# Reading a nanobody interface with rhodocoxin

The target is rhodocoxin: MENIITINVEDRDGTRQEVQVPTDVNLSLMEILKASEYDILATCGGMALCATCHVEVISGAENLTQAEDQELDMLDTLPDADDNSRLACQLRLTDMNNGLTIKIKGSLQ

The starting nanobody, numbered sequentially along its chain, is: QLQLVESGGGLVQAGGSMRLSCAASRNSDIDRMGWHRQAPGKQRELVAKIREGITVKADSVKGRFTISRDNTKNTVYLQMNSLKVEDTAVYYCAAKLYGVREPYWGQGTQVTVSS

Predicted structure:
Amino acid sequence: MENIITINVEDRDGTRQEVQVPTDVNLSLMEILKASEYDILATCGGMALCATCHVEVISGAENLTQAEDQELDMLDTLPDADDNSRLACQLRLTDMNNGLTIKIKGSLQ
Amino acid sequence: QLQLVESGGGLVQAGGSMRLSCAASRNSDIDRMGWHRQAPGKQRELVAKIREGITVKADSVKGRFTISRDNTKNTVYLQMNSLKVEDTAVYYCAAKLYGVREPYWGQGTQVTVSS
């Protein structure tokens, strides 16, 4: 049995791509997006201290862990955040996340 | 310099399958490999790429194309199933080396899908 899931990534320009990810390597969504060569600054290195890894969850949110207070506080600083916003560095993908669809929103500055 | 040699292209009927191969001239320093294609009158576009077990593919080929890499032979493959006429293009192998900004490209192999 393979521990591989497929997620769908929409880049800032609206382009969608299918990304296949092994789930047994304990990578965050931010790390997956950087390894896939999407433009993600991730200036805080995954510590939820910045919002450059901001994504919108288009579908599959029901299988993600809930955002904790530190993540919610950071998201509240973002003018373009909504109820579907998450920080990719806080999301570790498992076999339950097959079919997750997200849109990249983080600032490049 | 790295050399990339594509093989496996040709003519196939719509609905058919084809497997492309790309062999690199050396086994070390290659960070990632992938396939791009260019149809007549269009810009070259990414089809699929692979890095450390993570694959990215264009939405237009999802469910139909699979990229894989044999690191022991430093060879990348593109398995193309359920081919459509719009898949007709020259397919180019690409490789990026660690520490080198510019990708290396193969010469391309023609894939023609007839109805």

All structures here are computed, and each effect on binding is a prediction that no experiment has checked.

## CDR2 along the target's strand and helix

Problem: The binder's I54, in CDR2, sits in light contact with target V19, Q20, P22, L27, A35 and S36. What happens with I to N at position 54?

Solution: The result is a large predicted loss, and the model cannot place the mutant with confidence. A polar amide probably suits this largely hydrophobic spot poorly. The starting design stays.

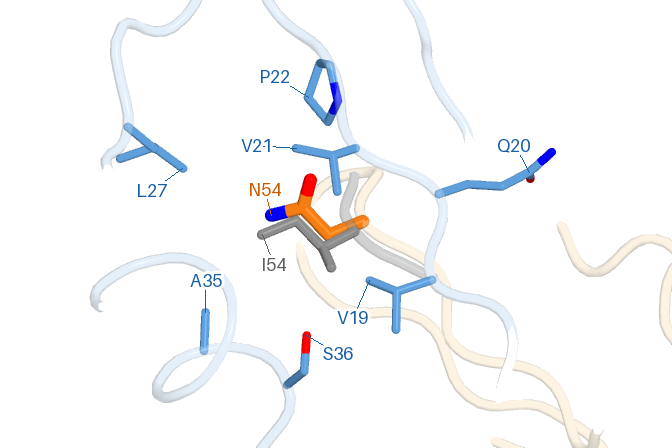
I to N at position 54, overlaid on the earlier pose, with the old side chain gray, the new one orange and target residues, including V19, P22 and L27, blue. The close-ups each come from a single predicted structure, whose polar contacts are dashed; the discussion ignores those that don't recur across predictions.

Problem: The binder's K57 meets target E18 through a backbone hydrogen bond, packing and a salt bridge. How does K to Y at position 57 fare?

Solution: This mutant is far less likely to bind, by the model, and is dropped. No reliable complex emerges. Tyrosine lacks the charge that complements glutamate, and its rigid ring may fit less easily than lysine.

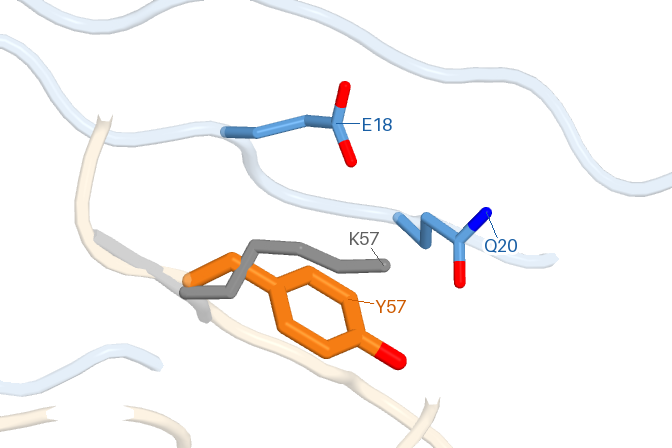
K to Y at position 57, overlaid on the earlier pose beside target E18 and Q20.

Problem: The binder's V56 rests against target Q17, V19 and S36. What does V to T at position 56 do?

Solution: It gives a much poorer predicted binder, with no dependable placement, so valine stays. Threonine has nearly the same shape but trades a methyl for a hydroxyl, which suggests that this site needs a nonpolar side chain.

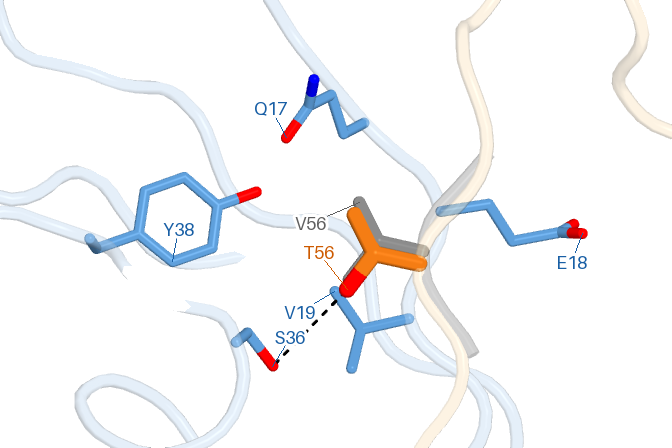
V to T at position 56, near target Q17, V19 and S36.

Problem: The binder's R51 donates a hydrogen bond to the backbone of target A35, in a helix. What follows from R to Q at position 51?

Solution: By the score, the mutant is far inferior to the start, and its position on the target is uncertain. Glutamine can also donate hydrogen bonds, but it is neutral and may be too short to reach.

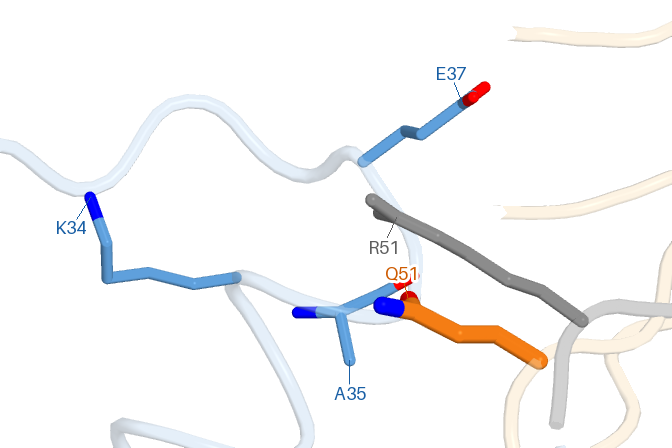
R to Q at position 51, near target K34, A35 and E37.

Problem: The binder's T55 makes two hydrogen bonds with target Q20, one of them between backbones. What is the effect of T to I at position 55?

Solution: It brings a predicted gain, making this the best design so far. The backbone bond remains, while the other disappears, as does one between binder K62 and target N8. The contacts do not explain the gain, though isoleucine may support the strand pairing while shedding water more easily.

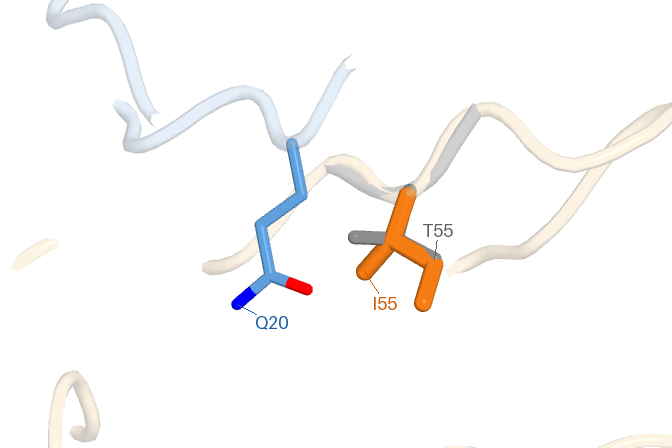
T to I at position 55, beside target Q20.

## Around target E37 and the Q17–Q20 strand

Problem: In CDR1, the binder's R32 lies against target E37 and forms a salt bridge with it. How does R to I at position 32 compare?

Solution: The mutant is a much better predicted binder and is carried forward. I32 still touches target E37, binder K96 now packs against that glutamate too, and binder I55 settles against target Q20. The smaller, neutral residue may leave room for the lysine without repelling it.

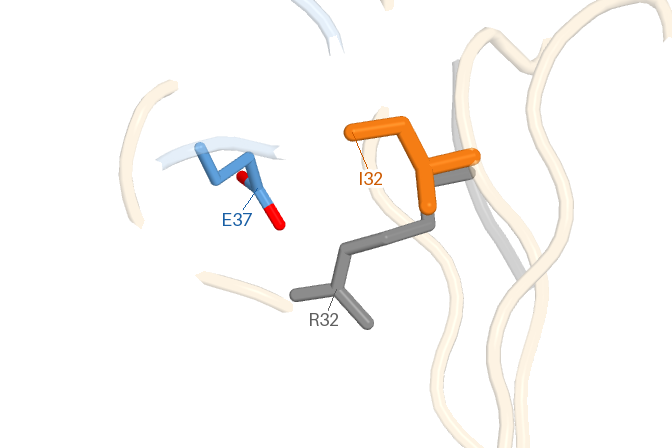
R to I at position 32, beside target E37.

Problem: The binder's I54 grazes several target residues, among them V19, P22, L27 and A35. What comes of I to Y at position 54?

Solution: Binding becomes far less likely, by the model, and no convincing arrangement is found. The ring may be too bulky here. Together with the asparagine result, this suggests that even light contacts can demand a particular shape and polarity.

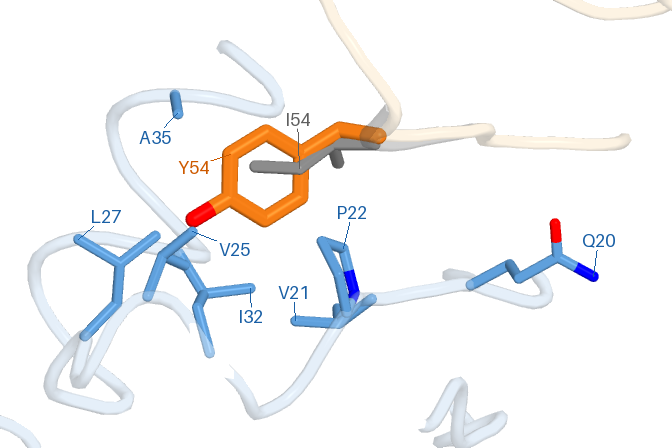
I to Y at position 54, overlaid on the earlier pose near target P22, L27 and A35.

Problem: The binder's I55 leans on target Q20 and shares a backbone hydrogen bond with it. What does I to N at position 55 change?

Solution: A large predicted loss follows, although N55 keeps both contacts and adds a hydrogen bond to target Q20, and binder K57 gains packing against target E18. The reason may be conformational: asparagine favors an extended strand less than the beta-branched isoleucine and threonine do.

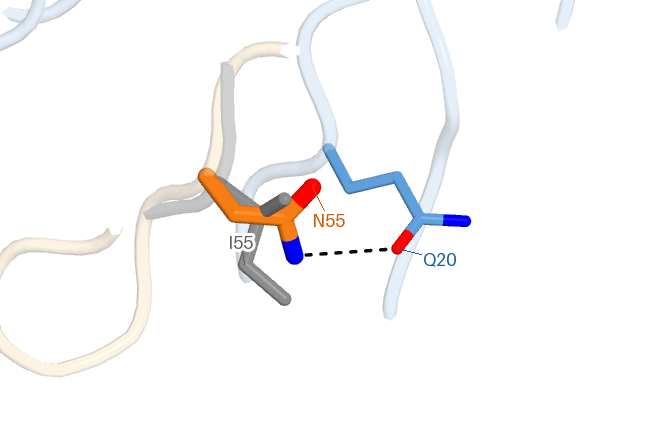
I to N at position 55, beside target Q20.

Problem: The binder's I54 lightly meets the target patch around P22 and L27, while its A58 just reaches target Q17. What happens with I to H at position 54 plus A to T at position 58?

Solution: The pair is far inferior by the score and yields no trustworthy complex. Polar histidine is a plausible cause, given the other substitutions at position 54, but the two effects cannot be separated.

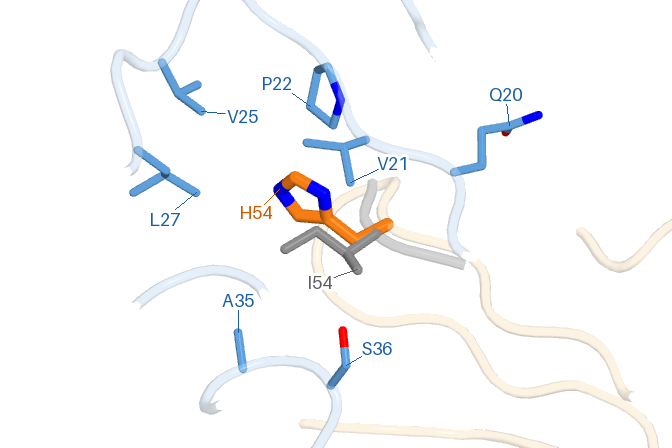
I to H at position 54, overlaid on the earlier pose near target P22, L27 and S36.

Problem: In CDR3, the binder's K96 packs against target E37 and forms a salt bridge with it. How does K to Y at position 96 turn out?

Solution: This is a much poorer predicted binder. Y96 makes no consistent contact with the target. With binder R32 already gone, removing another positive partner probably leaves target E37 poorly compensated.

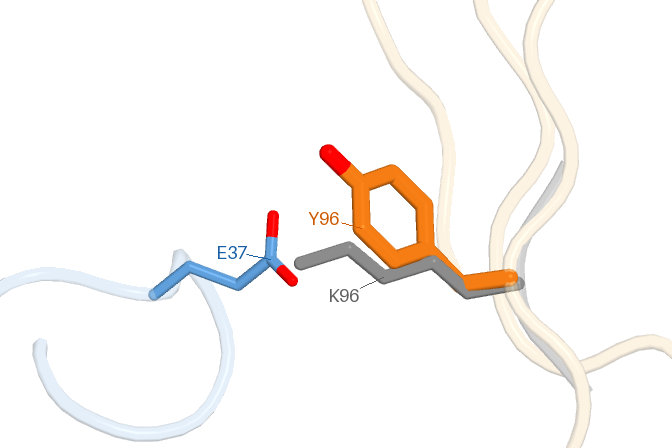
K to Y at position 96, near target E37.

Problem: The binder's I32 touches target E37, and its V56 touches target Q17, V19 and S36. What results from I to R at position 32 with V to Q at position 56?

Solution: The predicted loss is large, and the model settles on no clear complex. Both substitutions may contribute, since one reverses an earlier gain and the other makes position 56 polar. The best design so far still differs from the start only by I32 and I55.

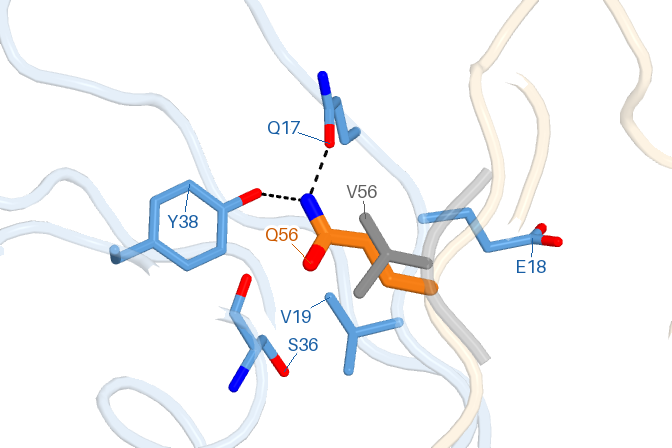
V to Q at position 56, near target Q17, V19 and S36.

## CDR2 from position 52 to 58

Problem: The binder's E52 has no lasting target contact, and its G53 only brushes target Q20 and P22. What do E to G at position 52 and G to M at position 53 do together?

Solution: The mutant is superior by the score, and both substitutions are kept. G52 also lacks a lasting contact, but M53 lies across target E2, I4 and P22, and the binder's framework residue D59 gains a backbone hydrogen bond with target R16. Methionine may add hydrophobic contact while glycine eases the turn, though neither is tested alone.

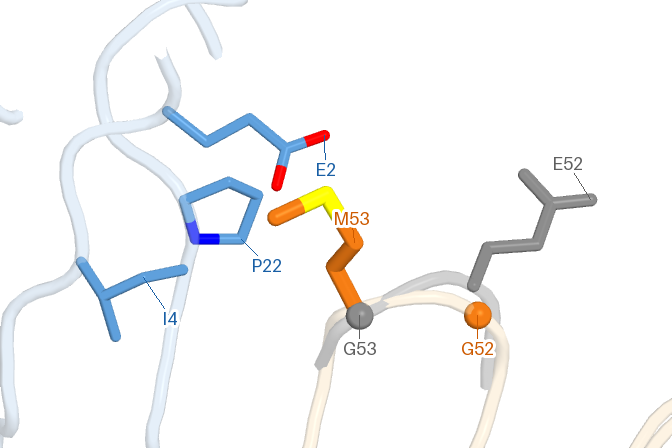
G to M at position 53 and E to G at position 52, with target E2, I4 and P22.

Problem: The binder's V56 nestles among target Q17, V19 and S36. What about V to L at position 56?

Solution: The mutant is less likely to bind, by the model, so valine stays. L56 still meets target Q17 and V19, but touches Y38 in place of S36. Leucine seems to have suitable chemistry, with a shape that fits less well.

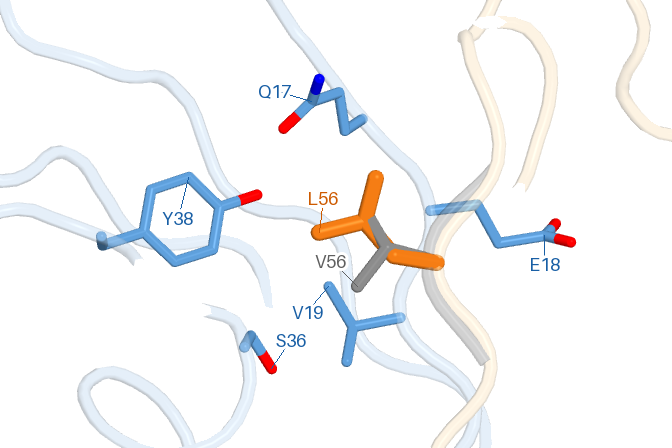
V to L at position 56, near target Q17, V19, S36 and Y38.

Problem: The binder's I32 sits against target E37, and its V56 against target Q17, V19 and S36. How does I to S at position 32 combine with V to Q at position 56?

Solution: The combination is a far poorer predicted binder and cannot be reliably placed. A polar residue at position 56 is again a suspect, although serine may also give up useful packing at position 32.

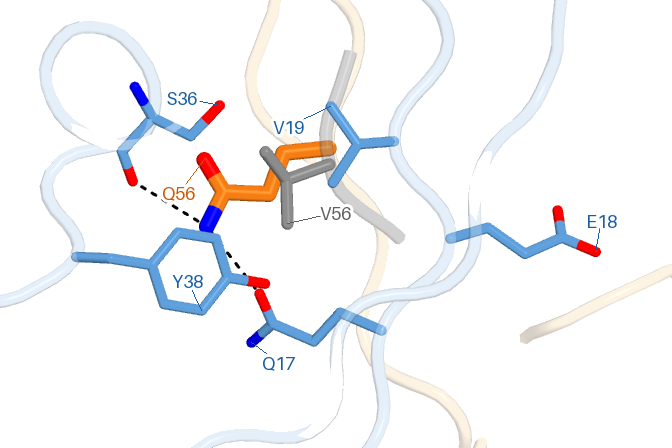
V to Q at position 56, near target V19, S36 and Y38.

Problem: The binder's M53 spans target E2, I4 and P22. What is the effect of M to L at position 53?

Solution: Predicted binding is about unchanged, and methionine is retained. L53 packs only against target P22, which suggests that the reach to E2 and I4 is dispensable.

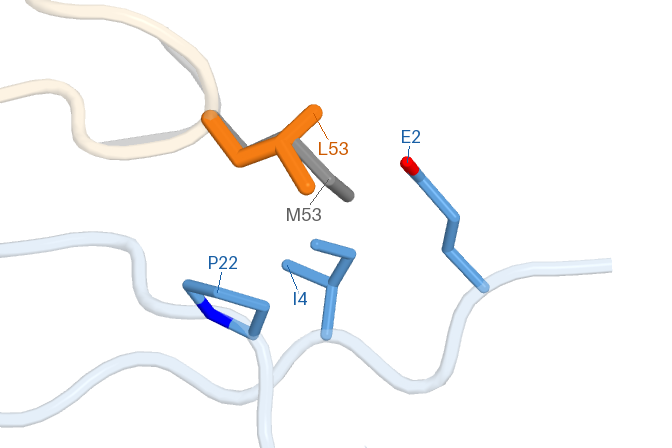
M to L at position 53, with target E2, I4 and P22.

Problem: The binder's A58 skims target R16 and Q17. What happens with A to L at position 58?

Solution: By the score, the mutant is roughly level with the best design so far, which keeps alanine. L58 makes only glancing contact with target T15, R16 and Q17, so its extra bulk probably lies mostly outside the interface.

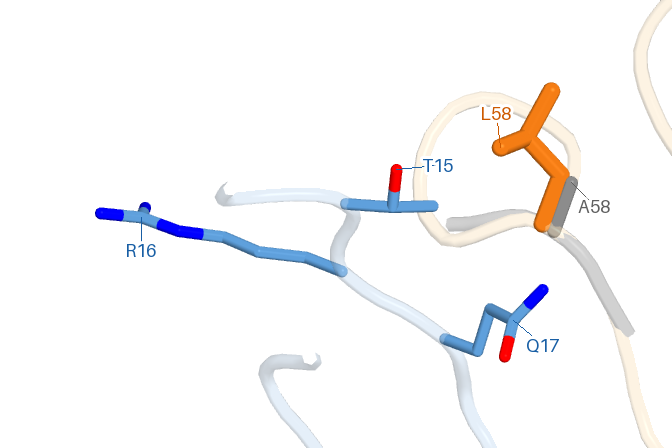
A to L at position 58, near target T15, R16 and Q17.

Problem: The binder's K57 now holds target E18 through a backbone hydrogen bond, and its A58 lightly meets target R16 and Q17. What follows from K to Y at position 57 with A to W at position 58?

Solution: A large predicted loss rules the pair out. Y57 keeps the backbone bond and W58 rests on target T15, but binder M53 loses its packing with target I4, and binder I55 its packing with target Q20. Two bulky rings may shift CDR2. Tyrosine alone is costly in the starting design, while tryptophan's share is unknown.

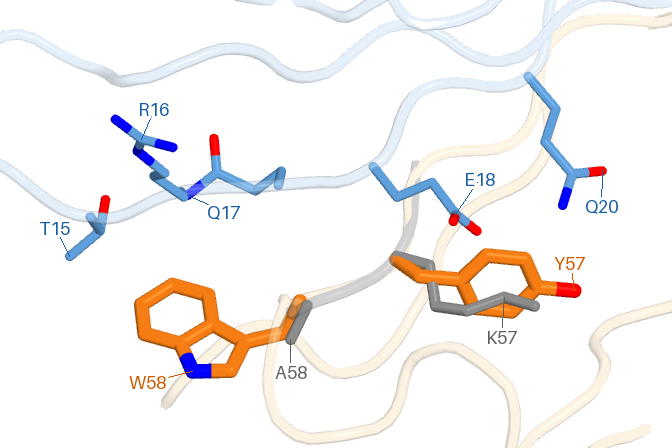
K to Y at position 57 and A to W at position 58, near target T15, R16, E18 and Q20.

## The whole interface

The best design overall combines R to I at position 32, E to G at position 52, G to M at position 53 and T to I at position 55. It is a far better predicted binder than the start, and its interface is modeled with confidence.

Its sequence is: QLQLVESGGGLVQAGGSMRLSCAASRNSDIDIMGWHRQAPGKQRELVAKIRGMIIVKADSVKGRFTISRDNTKNTVYLQMNSLKVEDTAVYYCAAKLYGVREPYWGQGTQVTVSS

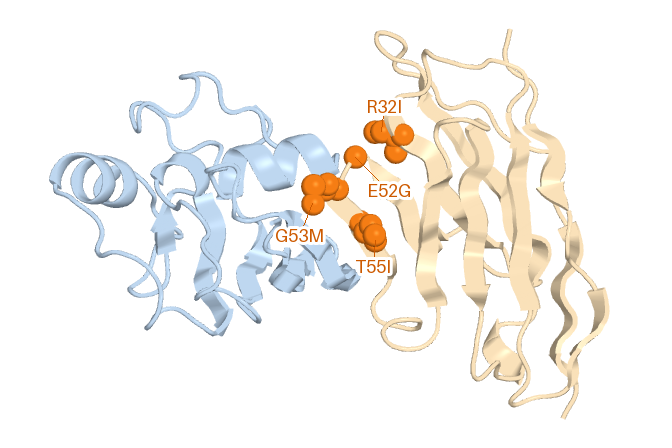
The whole complex, with the target pale blue, the binder pale orange and side chains that differ from the start as orange spheres.

## What rhodocoxin wants from a binder

The predictions favor a binder that pairs with the target's strand, with backbone hydrogen bonds from binder positions 55, 57 and 59 to target Q20, E18 and R16. Along this stretch they prefer nonpolar, beta-branched side chains, isoleucine at 54 and 55 and valine at 56, followed by lysine at 57. Methionine and leucine serve about equally at binder position 53, against target P22, and position 58 accepts alanine or leucine.

Near the target's helix, they favor positive charge in particular places. Binder K49 and K96 form salt bridges with target E37, and binder R51 reaches the backbone of target A35, while binder position 32 does better with isoleucine than arginine.

The models argue against polar or aromatic residues at 54, asparagine at 55, polar or larger residues at 56, glutamine at 51, and tyrosine at 57 or 96. They also caution against choosing a side chain just for an extra hydrogen bond or salt bridge: at both 32 and 55, the favored residue does without one.